# Nanobody substitutions at an acidic face of a PepSY domain-containing protein

The site on this PepSY domain-containing protein from Aeromonadales poses a mixed chemical problem. Its strands are crowded with glutamate and aspartate, whose carboxylates are costly to remove from water unless they receive new polar partners. Aliphatic side chains lie among them, and an adjoining loop carries a tryptophan and a phenylalanine. All structures and outcomes described here were computed, so experiments might show different effects on binding.

Target sequence, possibly a single domain of the protein: MKTKIILALTTVAFALTAHAAQDPVPEIIFVPDNAQVVEAENKWFGGFELEANISGSTLLDISEQAKAFYTDKGFELSQEQADDDDIELLFVKEQESVEVDIELEHNDIIEYSVDYETK

Starting nanobody: EVQLVESGGGVVQPGGSLRLSCAASGFTFSNMSMSWVRQAPGKGPEWVSSISRDGDDTMYADSVKGRFTISRDNSKNTLYLQMNSLRPEDTALYYCAKDSLSGRLRRRSSQGTLVTVSS

A model of the two together, with the target as the first chain:
């Protein structure tokens, strides 16, 4: 009877945002506290992709938080590349991998992205 | 640092075939599920197809299923799209990306290749 769109619009404002470009974010995805999630989607083969904007933090602080988070989940940091405006981290655990990209944009906004692959 | 370079586009008649290529560098290609996305003039991006890291699993949009075939050669860091039975509505800019439903990620890594299907 009811359309899916109307039901999705009336449940939760966050759910509307998630449907427009966002699926529920799995626990394996680190989301820093002040992150504004702009994209969160399941990948076709069990993975997940998240993109967010962060203000009020630094590249290094976010990087340290991500390292702590994934180390606690049993991942190892396999690769790290960093320059003045960009930190790229690759975490691995058996068949699972997480790529974290942290980029400083204009006006002190940080673009944060995570690519999780499981297969 | 991530670079994706598409090629193989052109002008073909309806019913024709084209094979697109995407050369990847700046990341571990064999560890990343990949997608083809297209954007027709005046429209938003449309997901076309995705392939798992090892190439064993594939998915297709209903509009291209049975006509397009995605593949990859991890030894050459290259993604492919074989397009058969082309239709005028397949006319679009085609680009590859790390697997993501939006097709917006890593803008600098993709210029796309234009496919025009007209009689």
């Amino acid at each position: 009877m009811k359309t899916k769109i109307i039901l999705a619009l009336t449940t939760v404002a966050f759910a509307l945002t998630a449907h427009a470009a966002q699926d529920p974010v799995p626990e394996i995805i680190f989301v820093p506290d002040n992150a504004q999630v702009v994209e969160a989607e399941n990948k076709w083969f069990g993975g997940f992709e998240l993109e967010a904007n962060i203000s009020g933090s630094t590249l290094l602080d976010i990087s340290e938080q991500a390292k702590a988070f994934y180390t606690d989940k049993g991942f190892e940091l396999s690769q790290e590349q960093a320059d003045d405006d960009d930190i790229e981290l690759l975490f691995v655990k058996e068949q699972e991998s997480v790529e974290v990209d942290i980029e400083l944009e204009h006006n002190d906004i940080i673009e944060y992205s995570v690519d999780y692959e499981t297969k | 640092e991530v670079q994706l370079v598409e090629s193989g586009g052109g002008v073909v008649q309806p019913g024709g075939s084209l094979r697109l290529s995407c050369a990847a560098s700046g990341f571990t290609f064999s560890n990343m599920s990949m997608s083809w996305v297209r954007q027709a003039p005046g429209k938003g991006p449309e997901w076309v197809s995705s392939i798992s890291r090892d190439g064993d699993d594939t998915m297709y949009a209903d509009s291209v299923k049975g006509r397009f075939t995605i593949s990859r050669d991890n030894s050459k860091n290259t993604l492919y799209l074989q397009m058969n039975s082309l239709r005028p509505e397949d006319t679009a800019l085609y680009y590859c990306a790390k697997d993501s439903l939006s097709g917006r990620l890593r803008r600098r890594s993709s210029q796309g290749t234009l496919v025009t299907v007209s009689s």

Residues are numbered sequentially along each chain, without an antibody numbering scheme. Each variant was made from the best design so far, the incumbent, and compared with it.

## Asn31Tyr

Asn31Tyr, in the binder's first complementarity-determining region (CDR1), was predicted to be strongly advantageous. The asparagine had hydrogen-bonded to target Ser97, whereas the tyrosine lay against target Leu90, Val92 and Ser97. Covering this aliphatic patch with a ring probably outweighed the lost bond. Binder Glu1, Met32 and Arg107 also gained contacts with target Asp86, Glu99 and Glu111, respectively. This variant became the incumbent.

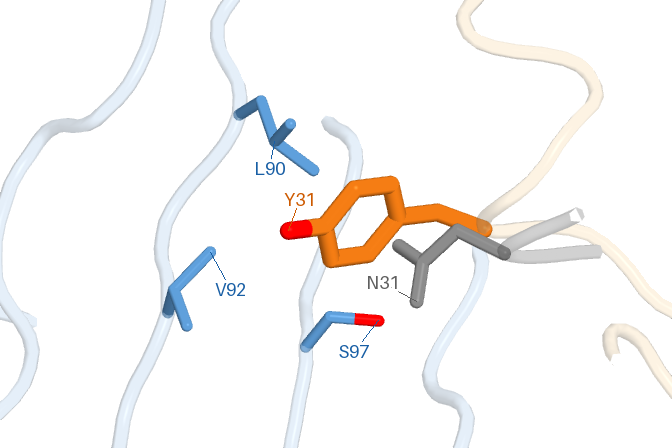
Asn31Tyr is shown with the old side chain in gray, the new one in orange, and target Leu90, Val92 and Ser97 in blue. Here and below, any dashes link polar atoms that lie close in one sampled model; a bond that most other predictions lack is treated as absent in the text.

## Phe27Leu/Tyr31Phe

The CDR1 pair Phe27Leu/Tyr31Phe was computed to be highly unfavorable. Position 27 remained at the fringe of the interface, while Phe31 kept target Leu90 and Val92 but lost Ser97. Binder Thr28 also gave up its hydrogen bond to target Gln79. Either the tyrosine hydroxyl or the ring at position 27 may have mattered, since they were removed together.

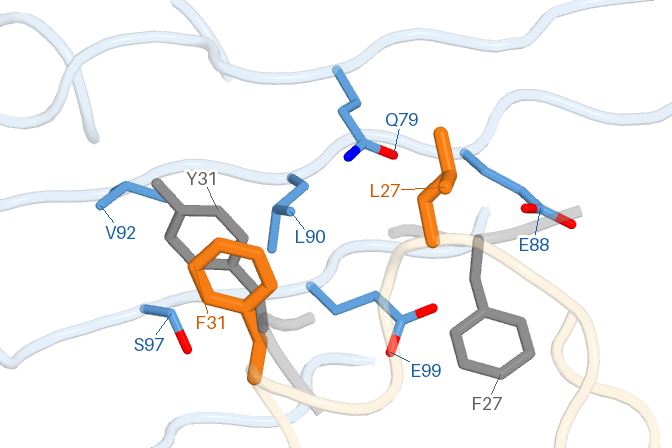
Phe27Leu/Tyr31Phe is shown with target Gln79, Glu88, Leu90, Val92, Ser97 and Glu99.

## Met32Phe

Met32Phe, also in CDR1, was predicted to be severely damaging. Methionine had rested against target Glu99 and Asp115. Phenylalanine reached Glu117 as well, but the binder shifted and its Thr28 and Arg53 lost packing against target Leu90 and Glu117, respectively. A rigid ring may have fitted this acidic surface less readily than a flexible chain.

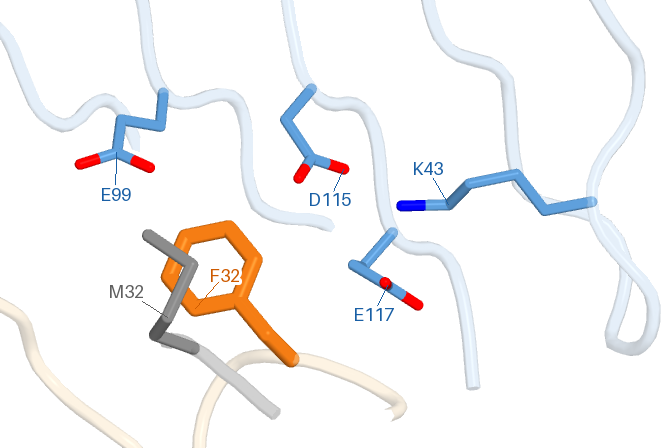
Met32Phe appears beside target Lys43, Glu99, Asp115 and Glu117.

## Ser100Tyr

In CDR3, Ser100Tyr was computed to be strongly unfavorable. The serine had hydrogen-bonded to target Glu41 and, through its backbone, to Trp44. Tyrosine found no lasting partner, the pose moved, and the salt bridge from binder Lys98 to target Asp101 disappeared. The ring was probably too large to occupy the serine's place.

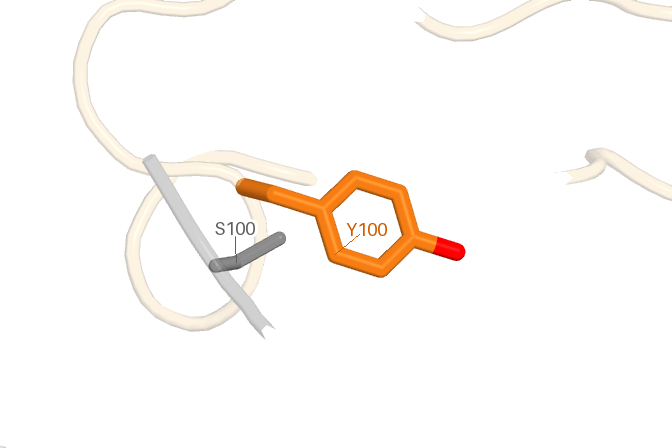
Ser100Tyr is shown with the old binder laid onto the new pose and no target residue near enough to draw.

## Arg106Phe

The CDR3 substitution Arg106Phe was predicted to be very damaging. Arginine had only grazed target Glu39 and Glu51, and phenylalanine made no persistent contact. The binder moved, its Arg107 trading packing against target Glu111 for a salt bridge with Glu51. The faint original contacts did little to explain so large an effect.

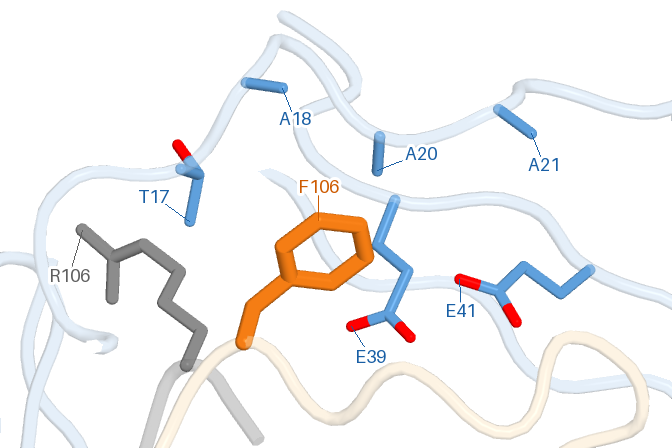
Arg106Phe is shown near target Thr17, Ala18, Ala20, Ala21, Glu39 and Glu41, with the old binder superposed on the new pose.

## Ser100Asp/Ser102Phe

Together, Ser100Asp/Ser102Phe in CDR3 were computed to be highly unfavorable. Each serine had hydrogen-bonded to target Glu41. In the altered pose, Asp100 lay against target Trp44 and Phe102 against Asn42, Lys43 and Trp44, while binder Asp99 lost its bond to the Trp44 backbone. Neither new side chain would normally donate a hydrogen bond to a carboxylate, a plausible cost that could not be divided between them.

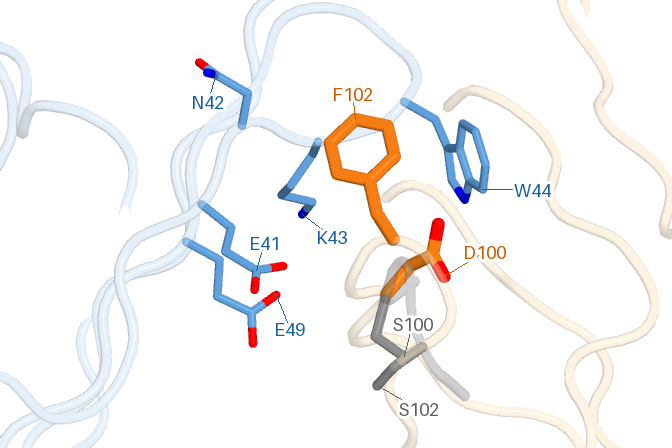
Ser100Asp/Ser102Phe is shown with target Glu41, Asn42, Lys43, Trp44 and Glu49, the old binder overlaid on the new pose.

## Ser33Ala

Ser33Ala, at the end of CDR1, was predicted to be strongly damaging. Serine had touched target Phe45 and bonded to Glu117 through side chain and backbone alike. Alanine retained only the Phe45 contact, and the binder shifted. The hydroxyl therefore appeared to help anchor the loop to the target carboxylate.

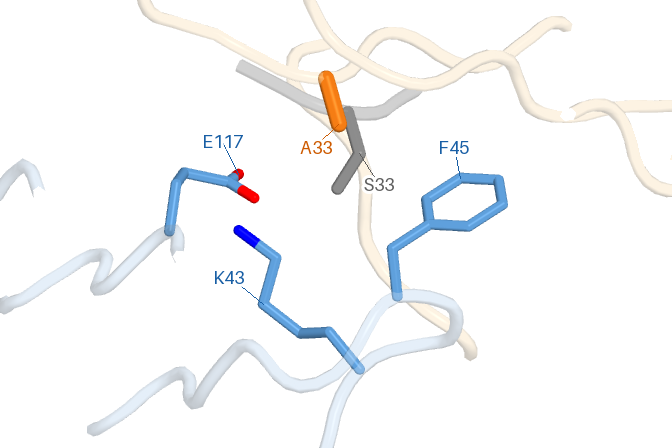
Ser33Ala appears with target Lys43, Phe45 and Glu117.

## Thr28Pro/Ser52Asn

Spanning CDR1 and CDR2, Thr28Pro/Ser52Asn was computed to be unfavorable. Proline preserved the packing against target Leu90 and added Glu99, but lacked threonine's hydrogen bond to Gln79. Asn52 met target Phe45 as serine had. The missing bond was a possible cause, although neither substitution was examined alone.

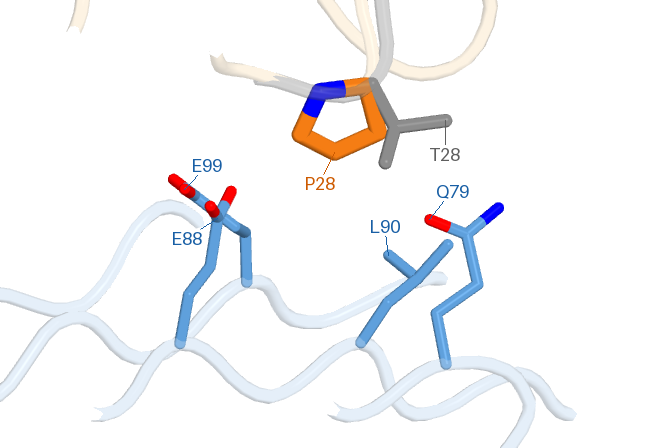
Thr28Pro is shown with target Gln79, Glu88, Leu90 and Glu99, the old binder laid onto the new pose.

## Arg53His

Arg53His in CDR2 was predicted to be damaging. Arginine had hydrogen-bonded to target Ser97 and the backbones of Gln95 and Lys119, while lying along Glu117 and Lys119. Histidine kept only the packing against Lys119, probably because it lacked the reach and the multiple donors of arginine. A new salt bridge from binder Arg104 to target Glu39 did not compensate.

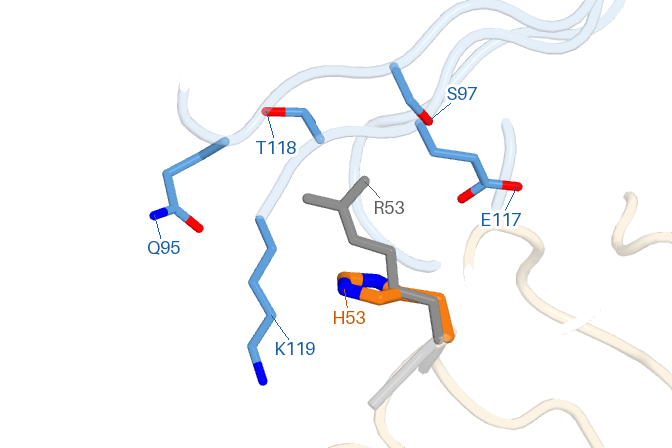
Arg53His is shown among target Gln95, Ser97, Glu117, Thr118 and Lys119.

## Asp57Gly

The effect of Asp57Gly, also in CDR2, was computed to be very unfavorable. Aspartate had packed against target Phe45, which glycine scarcely reached, and binder Asp99 lost its hydrogen bond to the target Trp44 backbone. Removing the side chain may have both uncovered the aromatic loop and loosened CDR2.

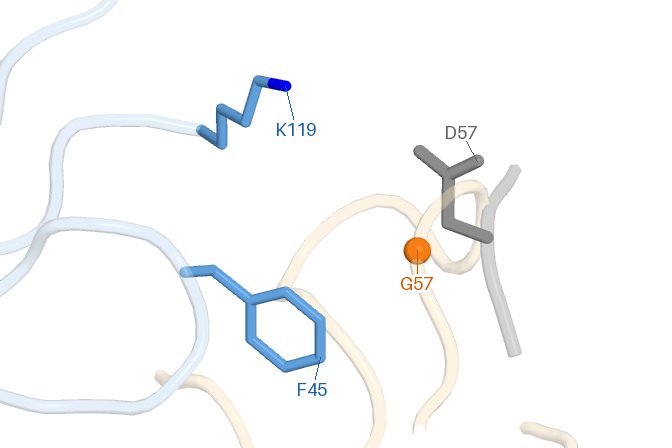
Asp57Gly appears beside target Phe45 and Lys119.

## Arg53Gln/Arg104Gln

Arg53Gln/Arg104Gln, in CDR2 and CDR3, was predicted to be severely damaging. Gln53 bonded to target Glu117 in place of the arginine's network with Gln95, Ser97 and Lys119. Gln104 lost a marginal contact with target Glu39, and the pose changed. Loss of that network, as with Arg53His, probably contributed, and so may the reduced positive charge opposite an acidic surface.

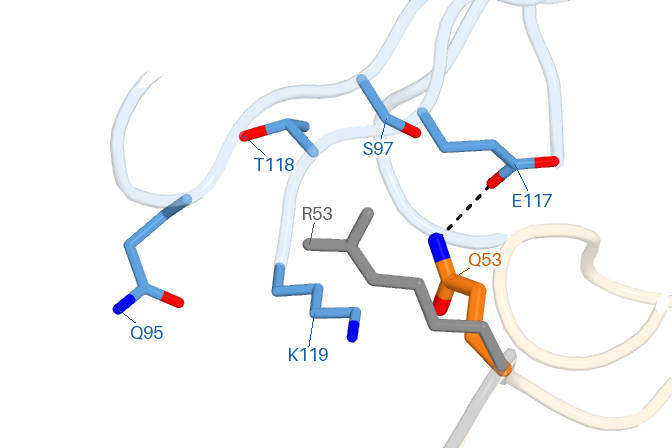
Arg53Gln is shown with target Gln95, Ser97, Glu117, Thr118 and Lys119.

## Arg53Tyr

At the same CDR2 position, Arg53Tyr was computed to be highly unfavorable. The variant could not be placed reliably on the target, so no new contacts could be assigned. The outcome was consistent with a need for arginine's hydrogen bonds near the target's C-terminal end.

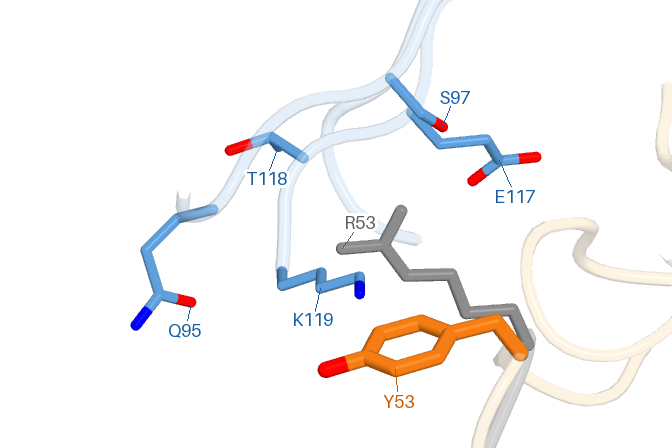
Arg53Tyr is drawn with target Gln95, Ser97, Glu117, Thr118 and Lys119.

## Met32Trp/Leu101Tyr

Combining CDR1 and CDR3 changes, Met32Trp/Leu101Tyr was predicted to be damaging. Like phenylalanine, Trp32 added target Glu117 to the methionine's contacts, while the binder moved and its Thr28 lost hold of target Gln79 and Leu90. Leu101 had nestled against target Asn42, Lys43 and Trp44, but Tyr101 only brushed Glu41 and Trp44. Excess bulk at either position could have been responsible.

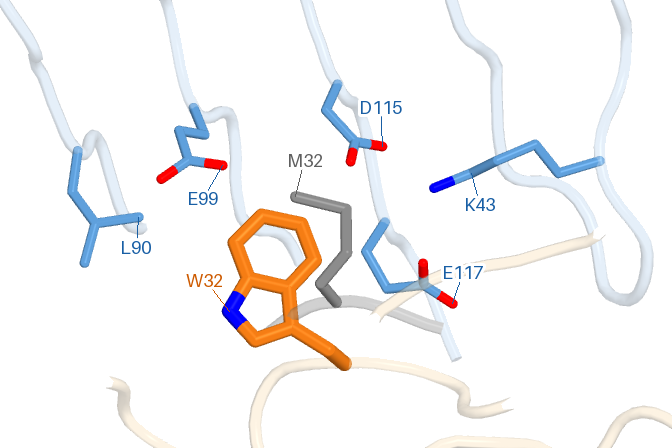
Met32Trp appears with target Lys43, Leu90, Glu99, Asp115 and Glu117.

## Phe27Tyr

Adding a hydroxyl in CDR1 through Phe27Tyr was computed to be strongly unfavorable. Phenylalanine had only skimmed target Glu88 and Glu99, and tyrosine held no stable contact. Binder Met32 and Lys98 lost their interactions with target Asp115. Direct contacts did not account for the outcome, which may instead have reflected a role for Phe27 in shaping CDR1.

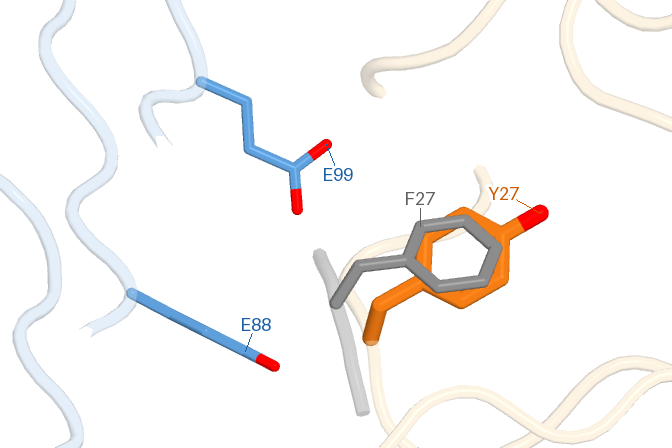
Phe27Tyr is shown near target Glu88 and Glu99.

## Phe27His

Phe27His was predicted to be damaging. Histidine formed hydrogen bonds to target Gln79 and Gln81 that phenylalanine could not. However, the pose shifted, binder Thr28 lost its own bond to Gln79, and binder Tyr31 left target Ser97. The new bonds apparently came at the expense of the neighboring CDR1 contacts.

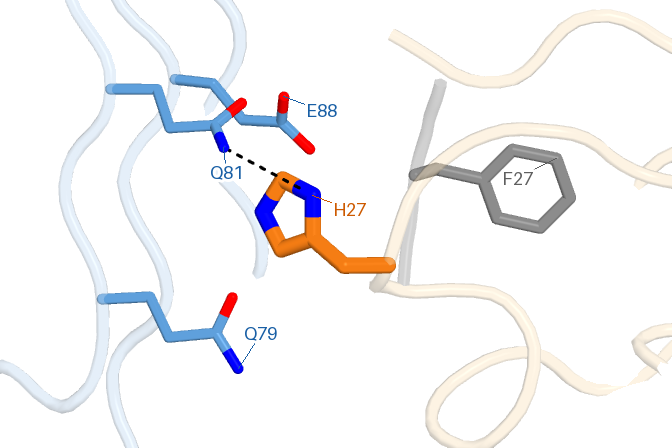
Phe27His is shown with target Gln79, Gln81 and Glu88, the old binder superposed on the new pose.

## Met32Arg/Met59Ile

Met32Arg/Met59Ile, in CDR1 and at the edge of CDR2, was computed to be very unfavorable. Arg32 formed salt bridges with the methionine's partners, target Glu99 and Asp115, but also approached the positive charge of target Lys43, and the binder was displaced. Ile59 maintained the packing against target Trp44 and Phe45. Repulsion or crowding at position 32 may have outweighed the salt bridges, though an effect of Ile59 was not excluded.

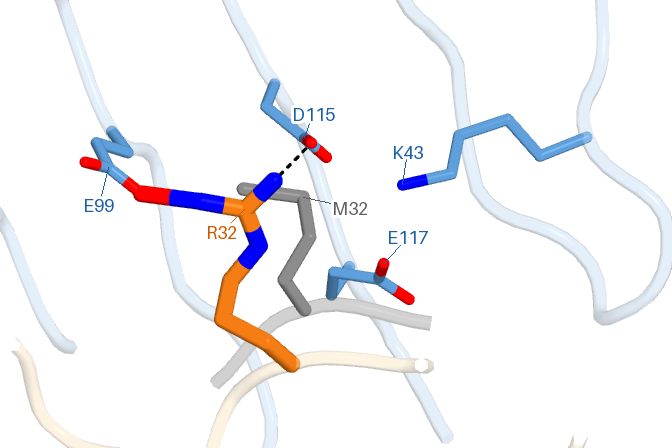
Met32Arg appears among target Lys43, Glu99, Asp115 and Glu117.

## Leu101Pro

In CDR3, Leu101Pro was predicted to be advantageous. Proline kept leucine's contacts with target Lys43 and Trp44 and exchanged Asn42 for Glu41. Its compact ring restricts the backbone and may have steadied CDR3 in a shape suited to this part of the target. The variant, carrying Tyr31 and Pro101, became the incumbent.

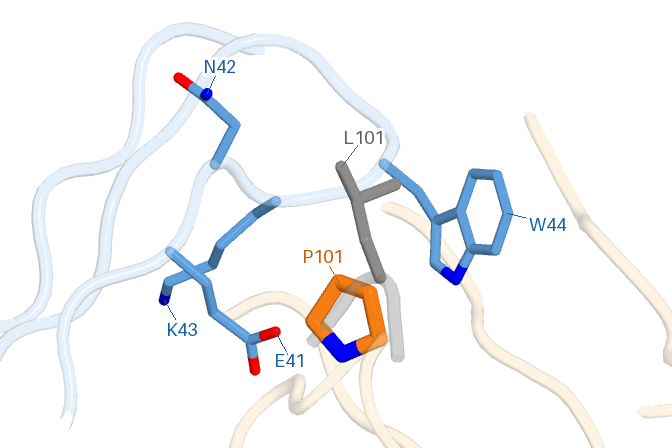
Leu101Pro is shown with target Glu41, Asn42, Lys43 and Trp44.

## Arg104Tyr/Arg106Gly

The CDR3 pair Arg104Tyr/Arg106Gly was computed to be favorable. In the new incumbent, Arg104 had rested against target Glu39, and Arg106 had formed salt bridges with target Glu49, Glu51 and Asp115. Tyr104 spread over target Ala20, Glu39 and Glu51 and hydrogen-bonded to Glu51, which Gly106 hardly reached. Tyrosine's packing and hydroxyl may have repaid the lost salt bridges, with glycine giving the loop room, but their contributions were not separated. Both substitutions were retained.

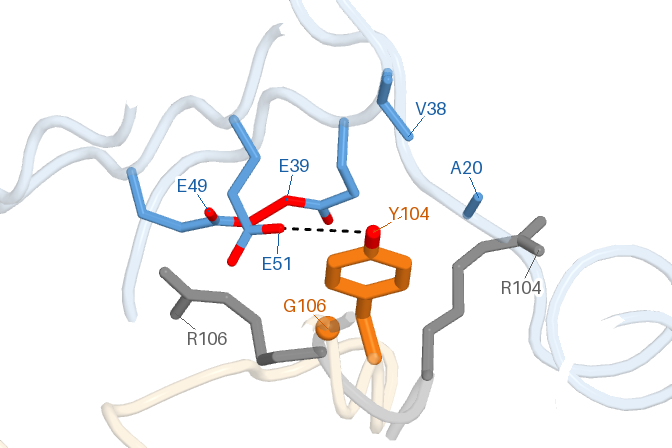
Arg104Tyr/Arg106Gly is shown with target Ala20, Val38, Glu39, Glu49 and Glu51, the old binder overlaid on the new pose.

## Asn31Tyr/Leu101Pro/Arg104Tyr/Arg106Gly

The best design overall carried Asn31Tyr/Leu101Pro/Arg104Tyr/Arg106Gly. Relative to the starting nanobody, this combination was predicted to be strongly advantageous, and its interface was modelled with confidence.

Final nanobody: EVQLVESGGGVVQPGGSLRLSCAASGFTFSYMSMSWVRQAPGKGPEWVSSISRDGDDTMYADSVKGRFTISRDNSKNTLYLQMNSLRPEDTALYYCAKDSPSGYLGRRSSQGTLVTVSS

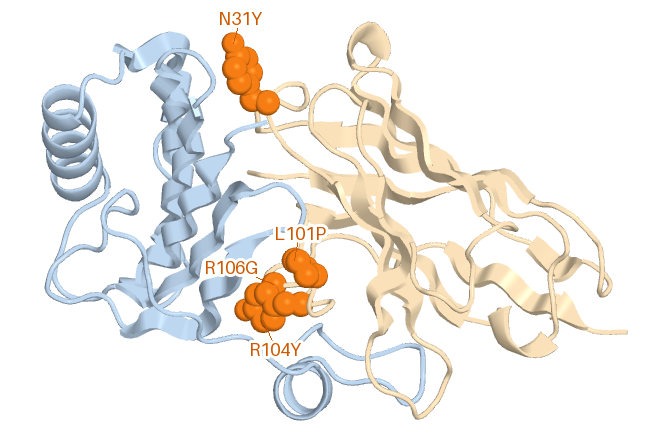
The whole final complex is shown with the target in pale blue, the binder in pale orange, and side chains that differ from the start as orange spheres.

## What the predictions favor at this site

In the binder's CDR1, the predictions favored tyrosine at position 31 over target Leu90 and Val92, flexible methionine at 32, and serine at 33 to bond with target Glu117. Phenylalanine was preferred at 27 despite little direct contact, and Thr28 supplied a hydroxyl to target Gln79. In CDR2, they favored arginine at 53 to reach target Ser97 and nearby backbone groups, and aspartate over glycine at 57. Binder Trp47, Ser50, Ser52, Asp57 and Met59 together covered target Trp44 and Phe45.

In CDR3, the preferred arrangement had small serines at 100 and 102 flanking a proline near target Glu41, followed by tyrosine at 104 paired with glycine at 106. Binder Asp99 bonded to the target Trp44 backbone, while binder Lys98 formed salt bridges with target Asp101 and Asp115, and binder Arg107 with target Glu111.

The predictions argued against aromatic bulk at binder positions 32, 100 and 106, against replacing Arg53, and against removing hydroxyls that bond to target carboxylates. Added salt bridges were no assurance of improvement, even on so acidic a surface. The favored designs instead combined close packing with well-placed hydrogen-bond donors and left the surrounding contacts intact.